# Designing a minibinder against an Acidobacteriota DUF721 protein

The site on this target, a DUF721 domain-containing protein from Acidobacteriota, poses a problem of mixed chemistry. Its helices display leucines, a methionine and a tryptophan among arginines and acidic residues. A binder has to cover nonpolar surface while leaving the nearby charges with either water or a suitable partner.

Target sequence: MRPPGGFSPLEAAADGVLRRMSSGESALLWIQARWPRIVGEPLSRKIAPAALSGRRLTLSLLDPSWRKPVEAALPELEKKLAVELPRVRPWVVLRKGDA

Starting binder, a helical design of 90 residues: MSKEEKKERRKARKLLKKIIKKGKKALKQFKKAKKDGDKKKMRKLKRKLVNFLAEVDDLKEFFEGNGIDEELLEEAADLLDDIVDAIENN

Co-folded model of the target and the binder:
Amino acid sequence: MRPPGGFSPLEAAADGVLRRMSSGESALLWIQARWPRIVGEPLSRKIAPAALSGRRLTLSLLDPSWRKPVEAALPELEKKLAVELPRVRPWVVLRKGDA
Amino acid sequence: MSKEEKKERRKARKLLKKIIKKGKKALKQFKKAKKDGDKKKMRKLKRKLVNFLAEVDDLKEFFEGNGIDEELLEEAADLLDDIVDAIENN
């Protein structure tokens, strides 16, 4: 067990990455790289992060039959994204249409 | 420290060294592409560098938990900072 409040240069630098991802391109690439971790492996095969404009993260629905379950999950997904990207704090929409 | 703990530390240290080498190579290639003005290669390498950052973030607790020497951890930390500087401060 790690001591509480212990300093680690690698953990500090890695956490700093999240705080410094400020360009839309870099933030989107980060979300894409971590997508299965953020949404879970099963859901990561049903939706994909397609675009980020400011705080608006647009998702593509990869399996059209999952639209309603995904829509129901969006508020919880936003909470997970706020933890993952506290500087951006994205809010999510599904892309109009399935493709 | 037990014999098993020493073995796990040695494995973790070897992995971190390999990761540092990979990241340094990718960063060097990105900086070259930037100097060359090769925007397509810059985009490809930026994605590779962001994927690298995510990989290290996934493994940071593993490395910290295995008692790796502070100097190697600091080398990795400096590399992460250099990568972020390069991709964010063009």
């Amino acid at each position: 067990m790690r001591p509480p409040g212990g300093f680690s240069p690698l953990e500090a630098a890695a956490d700093g990455v999240l705080r410094r991802m400020s360009s839309g391109e870099s933030a989107l690439l980060w979300i894409q790289a971590r997508w299965p971790r953020i949404v879970g492996e099963p859901l990561s095969r049903k939706i994909a992060p397609a675009a980020l404009s400011g705080r608006r993260l647009t998702l593509s629905l990869l399996d059209p039959s999952w639209r309603k379950p995904v829509e129901a999950a969006l508020p919880e997904l936003e909470k997970k994204l706020a933890v993952e990207l506290p500087r951006v704090r994205p809010w999510v929409v599904l892309r109009k249409g399935d493709a | 420290m037990s014999k098993e703990e020493k073995k796990e530390r040695r494995k973790a240290r070897k992995l971190l060294k390999k990761i540092i080498k990979k990241g340094k190579k990718a960063l060097k290639q990105f900086k070259k592409a930037k100097k060359d003005g090769d925007k397509k290669k810059m985009r490809k390498l930026k994605r590779k560098l962001v994927n690298f950052l995510a990989e290290v973030d996934d493994l940071k607790e593993f490395f910290e938990g295995n008692g790796i020497d502070e100097e190697l951890l600091e080398e990795a930390a400096d590399l992460l900072d250099d990568i972020v500087d390069a991709i964010e401060n063009n």

All structures and binding effects here are computed rather than measured, and may be mistaken. Each candidate is compared with the parent sequence, the best design up to that point. Mutations are always in the binder, and the residues they contact belong to the target.

## E61Y

Binder E61, in helix 2, sits close to the like charge of target E11. Following E61Y, the complex is predicted to be about equally stable, and the parent sequence stays. The tyrosine rests against E11, so removing this particular charge pairing seems to be worth little.

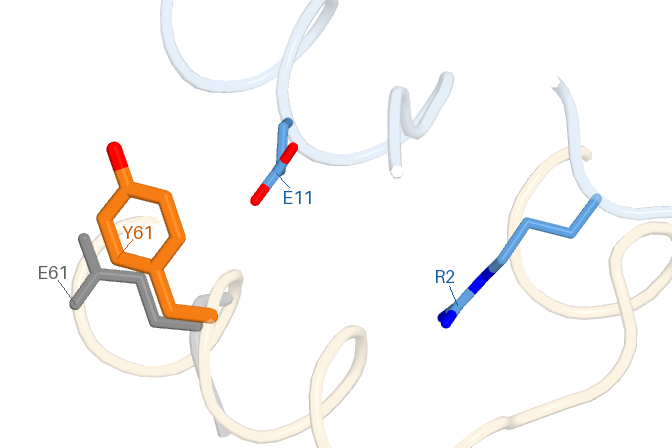
E61Y near target R2 and E11, with the old side chain in gray, the new one in orange and target residues in blue. In every panel, a dashed line is a polar contact in that particular model; the text follows the consensus of the predictions, so the two can differ.

## V50I

V50, in binder helix 2, lies against target L29 and W30. Predicted binding after V50I is on par with that of the parent sequence, and valine remains. Isoleucine keeps both contacts and reaches S26, suggesting room for an extra carbon but no reward for it.

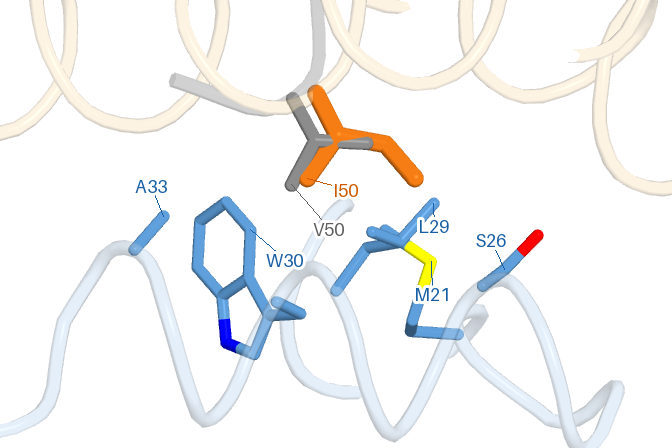
V50I among target M21, S26, L29, W30 and A33.

## A54V/K60R/E88R

In binder helix 2, A54 touches target W30, while K60 lies along L10 and E11 and pairs with D15. Binder E88, in helix 3, contacts M21 and hydrogen-bonds to S22, S23 and S26. The three mutations compromise predicted affinity and are dropped.

V54 adds contacts with target A33 and R34, and R60 keeps the D15 salt bridge. R88 leaves the serines for target R20, bonding to its backbone. Bringing two arginines together may be costly, but no mutation is tested separately.

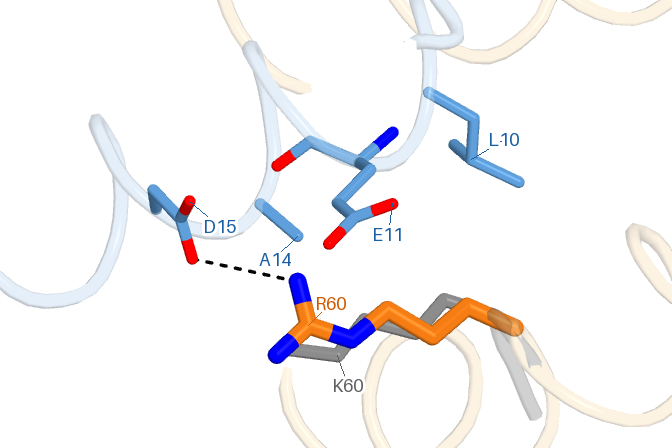
K60R with target L10, E11, A14 and D15.

## L53E/D81I/E88R

Binder L53, in helix 2, nestles against target V17 and W30. In helix 3, D81 pairs with target R20 and E88 bonds to the serines. For this variant, computed affinity falls far below that of the parent sequence, which is retained. No reliable bound arrangement emerges. Placing a carboxylate against nonpolar side chains is a plausible cause, though the other mutations may contribute.

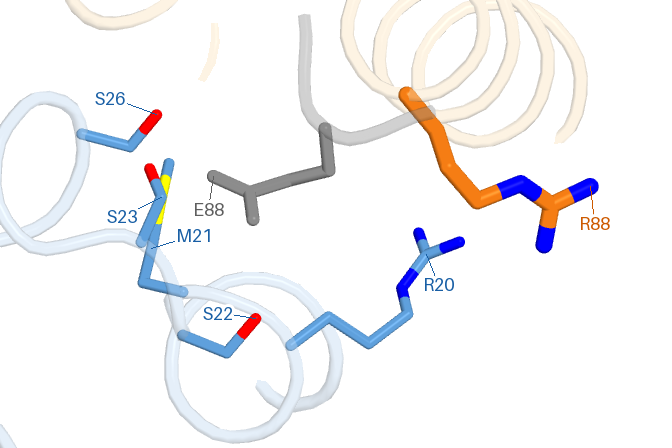
E88R overlaid on the parent's pose, near target R20, M21, S22, S23 and S26.

## E88L

Here binder E88, the partner of target M21 and the three serines, changes alone. E88L is likely a wash for predicted binding and is not kept. Leucine leans on R20, and nonpolar contacts appear elsewhere, while the salt bridges from binder K46 to target E25 and from D81 to R20 disappear. The serine hydrogen bonds appear to be replaceable.

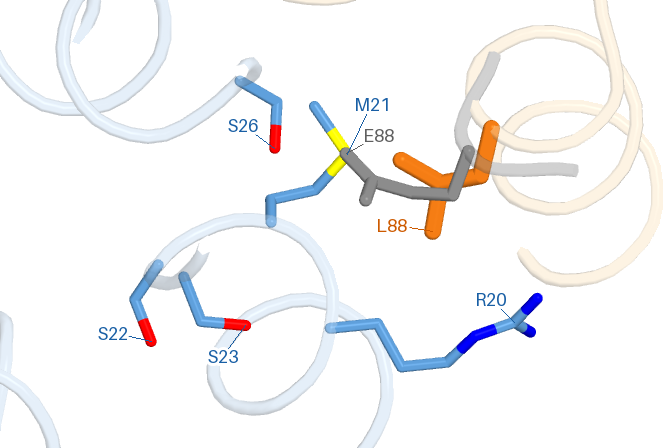
E88L beside target R20, M21, S22, S23 and S26.

## R47Q/K60A/E88D

Binder R47, in helix 2, rests on target L29, K60 pairs with D15, and E88 reaches the serines. Following these mutations, the modelled complex is less stable, so the parent sequence stands. Q47 only grazes L29, and A60 keeps L10 and E11 but loses the salt bridge. D88 still bonds to S22 and S23, though not S26. The shorter side chains may together give up too much contact.

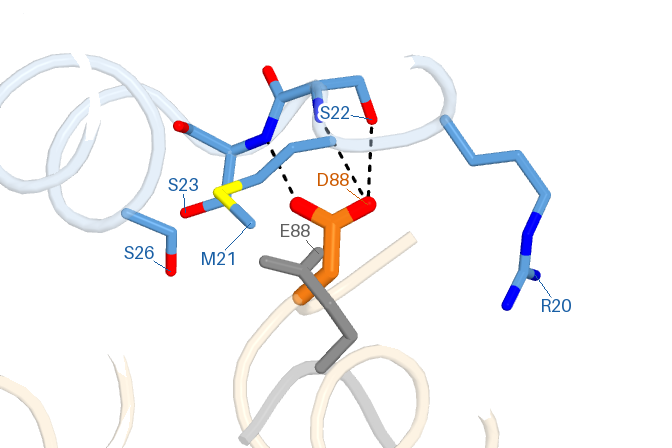
E88D with target R20, M21, S22, S23 and S26.

## K60F/A76L/D81K

Binder K60 and D81 form salt bridges with target D15 and R20 respectively, and A76, in helix 3, just brushes L10. Binding after these mutations is expected to be on par with that of the parent sequence, and none is adopted. Both bridges go, but F60 covers L10 and A14, and L76 settles against L10. New nonpolar contact may offset the lost charge pairs.

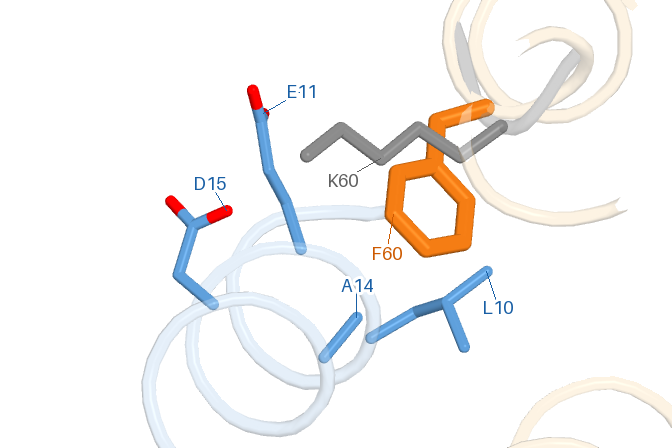
K60F near target L10, E11, A14 and D15.

## V50Y/K60S/E88P

Binder V50 sits against target L29 and W30, K60 spans L10, E11 and D15, and E88 meets M21 and the serines. These mutations severely compromise predicted affinity and are discarded. The model cannot place the binder with confidence. Tyrosine may be too bulky at position 50, and proline, which lacks a backbone NH, may disrupt the end of helix 3.

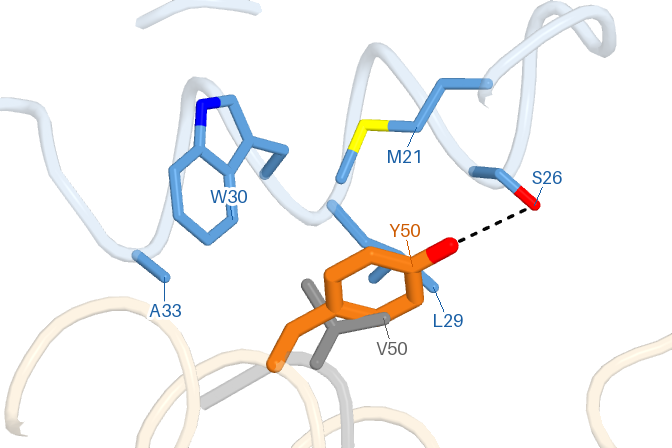
V50Y with target M21, S26, L29, W30 and A33.

## A77G

A77, in binder helix 3, contacts target P9. With A77G, computed affinity increases, and this candidate becomes the parent sequence. Glycine only skims P9, L10 and A13, but binder V50 and L53 now reach target M21, and A54 reaches A33. Some contacts lapse, including the bridge from binder D81 to R20. Removing a methyl group may let the helices settle more favorably on the target, despite glycine's usual cost to helix stability.

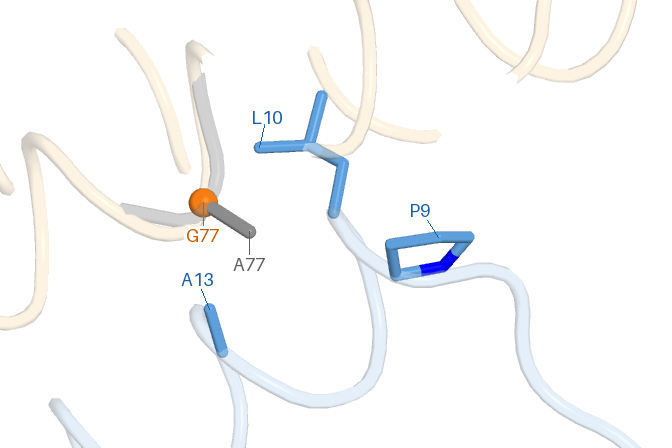
A77G facing target P9, L10 and A13.

## D81N

Binder D81 now makes only glancing contact with target A13 and R20. D81N is likely a setback for predicted binding, and aspartate stays. Asparagine hydrogen-bonds to R20, while other contacts are both gained and lost. They offer no clear explanation, and charge alone is doubtful because D81K is tolerated in an earlier combination.

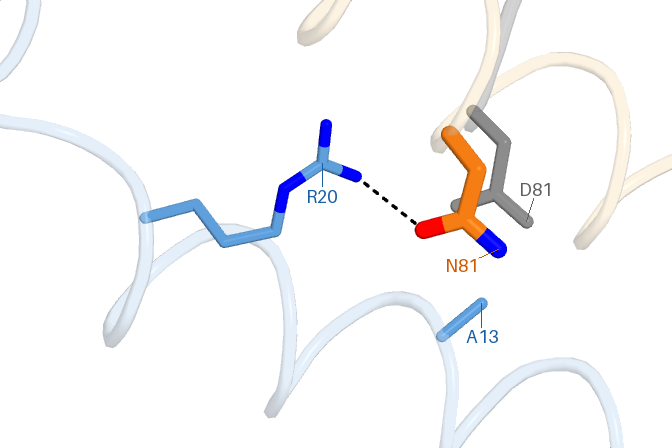
D81N beside target A13 and R20.

## E74Q

Binder E74, in helix 3, lies against target P9. Following E74Q, the complex is predicted to be less stable, and the parent sequence is unchanged. Glutamine touches P9 too, so the local contact does not explain the result. Farther away, binder V50 and L53 lose target M21, which may reflect a shift in seating.

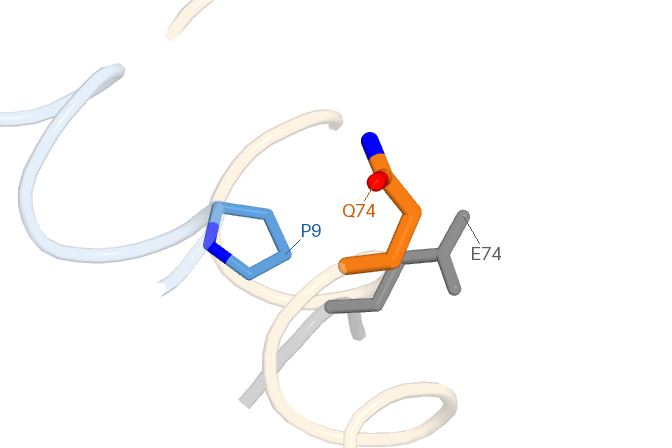
E74Q next to target P9.

## A54S/D57Y/K60R

Along binder helix 2, A54 touches target A33, D57 pairs with R34, and K60 lies over L10, E11 and A14. Predicted binding after these mutations is better than that of the parent sequence, and all three carry forward.

S54 contacts W30 and hydrogen-bonds to R34. Y57 spreads across A14, L18, W30 and R34, and R60 forms a salt bridge with E11. Binder D58 takes over the charge pairing with R34. The ring plausibly covers a nonpolar patch while its neighbors satisfy the surrounding charges, although the credit belongs to the set.

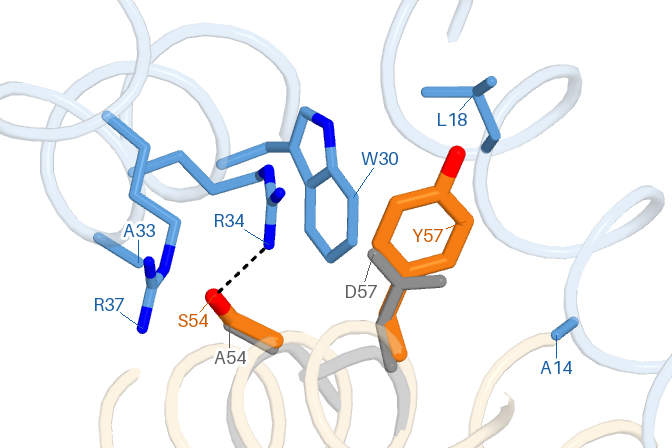
D57Y and A54S with target A14, L18, W30, A33, R34 and R37.

## Y57M/D58Y/L73S

Binder Y57 covers the patch around target W30, D58 pairs with R34 and R37, and L73, in helix 3, contacts L10. The mutations sharply compromise modelled affinity and are not kept. M57 still reaches A14, L18 and W30, but Y58 hardly meets R37 and both salt bridges vanish. S73 trades nonpolar contact for a bond to the L10 backbone, and binder S54 loses W30 and R34. Leaving the target arginines unpaired is probably part of the cost.

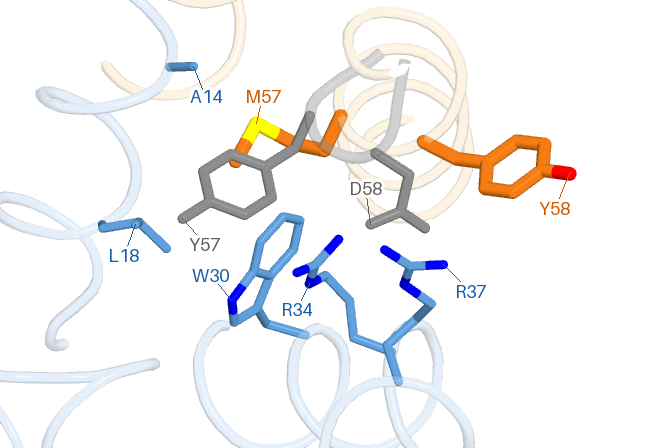
Y57M and D58Y with target A14, L18, W30, R34 and R37.

## Y57F/V84T/E88Y

Binder Y57 lies on the W30 patch, and V84, in helix 3, touches target V17 and R20. E88 now contacts target G24 and hydrogen-bonds to E25 and S26. This variant has greatly decreased predicted affinity relative to the parent sequence, which stays. With no dependable model of the complex, the cause is uncertain. The missing hydroxyl at 57, a polar group beside V17 and a large ring at 88 could each matter.

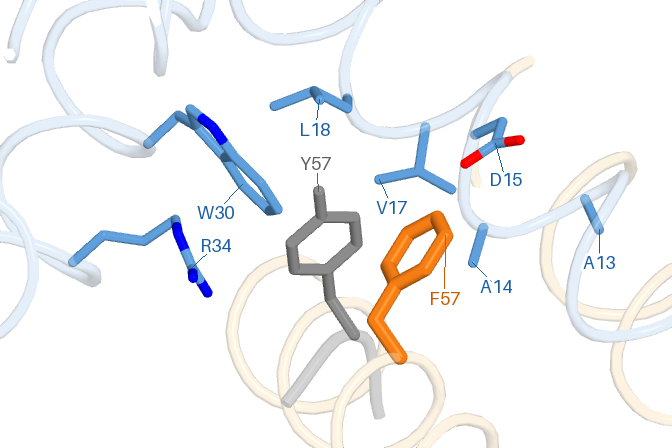
Y57F overlaid on the parent's pose, with target residues including A14, L18, W30 and R34.

## Y57K/E88A/N90S

This candidate changes binder Y57 on the W30 patch, E88 beside target S26, and N90, a terminal loop residue with no lasting target contact. Y57K/E88A/N90S is likely a major setback for predicted binding and is dropped. The bound geometry is unresolved. Lysine would replace an aromatic ring with a positive charge near target R34, a reasonable suspect that is not isolated here.

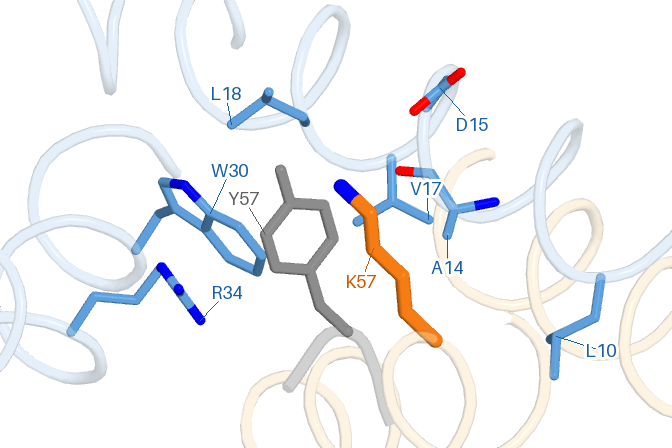
Y57K overlaid on the parent's pose, with target residues including A14, D15, L18, W30 and R34.

## V50A/E64V/E74Q

Binder V50 contacts target M21, L29 and W30, and E74 touches P9. E64, in binder helix 2, hydrogen-bonds to target S8 and the E11 backbone, close to the negative charge of E11. Following these mutations, the computed complex is more stable, and the candidate becomes the parent sequence.

A50 keeps only L29, V64 rests against E11, and Q74 stays on P9. Binder R60 gains target L10, and V84 gains M21. Relief of repulsion at E11 may help, but V64 is not tested alone. E74Q is unfavorable by itself in an earlier parent, so here it is either outweighed or altered by its context.

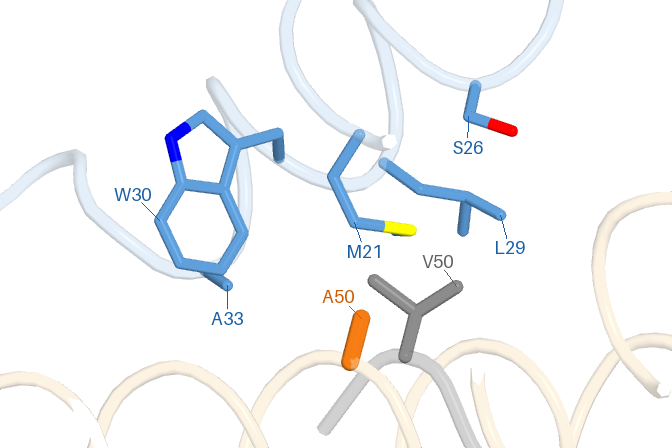
V50A among target M21, S26, L29, W30 and A33.

## F30L

Binder F30 lies in helix 1 and makes no consistent contact with the target. Expected binding after F30L is on par with that of the parent sequence, so phenylalanine remains. Leucine also stays off the interface, which probably explains the lack of effect.

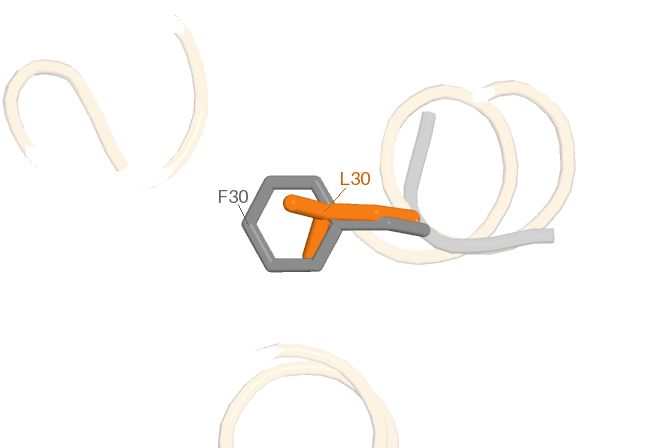
F30L in the binder, with no target residue near enough to draw.

## The resulting design: V50A/A54S/D57Y/K60R/E64V/E74Q/A77G

The best design overall is predicted to bind far better than the starting binder, through a confidently modelled interface on helices 2 and 3.

Final sequence: MSKEEKKERRKARKLLKKIIKKGKKALKQFKKAKKDGDKKKMRKLKRKLANFLSEVYDLREFFVGNGIDEELLQEAGDLLDDIVDAIENN

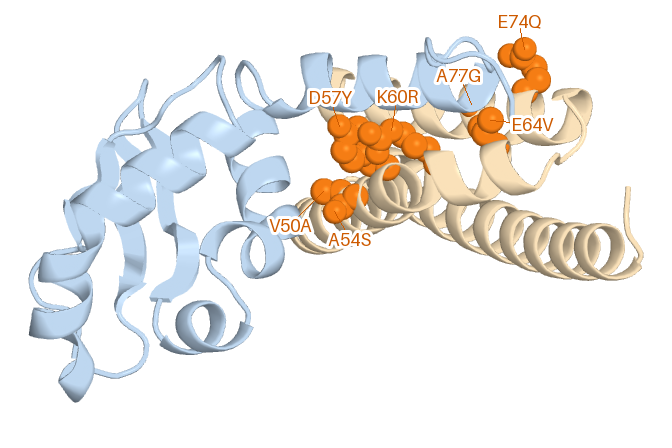
The final complex, with the target in pale blue, the binder in pale orange and side chains that differ from the start as orange spheres.

## What this target wants from a binder

The predictions favor a nonpolar center. Binder Y57 covers target A14, L18 and W30, while the aliphatic L53, L80, V84 and I87 share the stretch from target A13 to M21. Binder F63 and L73 flank target L10, joined by the long side chain of R60.

Around that center, they favor partners for the target's arginines: a small hydroxyl side chain at 54 for R34, an acid at 58 for R34 and R37, and acids at 85 and 88 for R20, although 88 also accepts leucine. Glycine at 77 is the only gain traced to a single mutation. Alanine at 50 and an uncharged residue at 64 are favored as part of a combination.

The predictions disfavor combinations that put charge at 53 or 57, remove the acid at 58, make 73 or 84 polar, or pair a bulky ring at 50 with proline at 88. These warnings come from grouped mutations, so they mark risky chemistry without fixing the cost of any one change.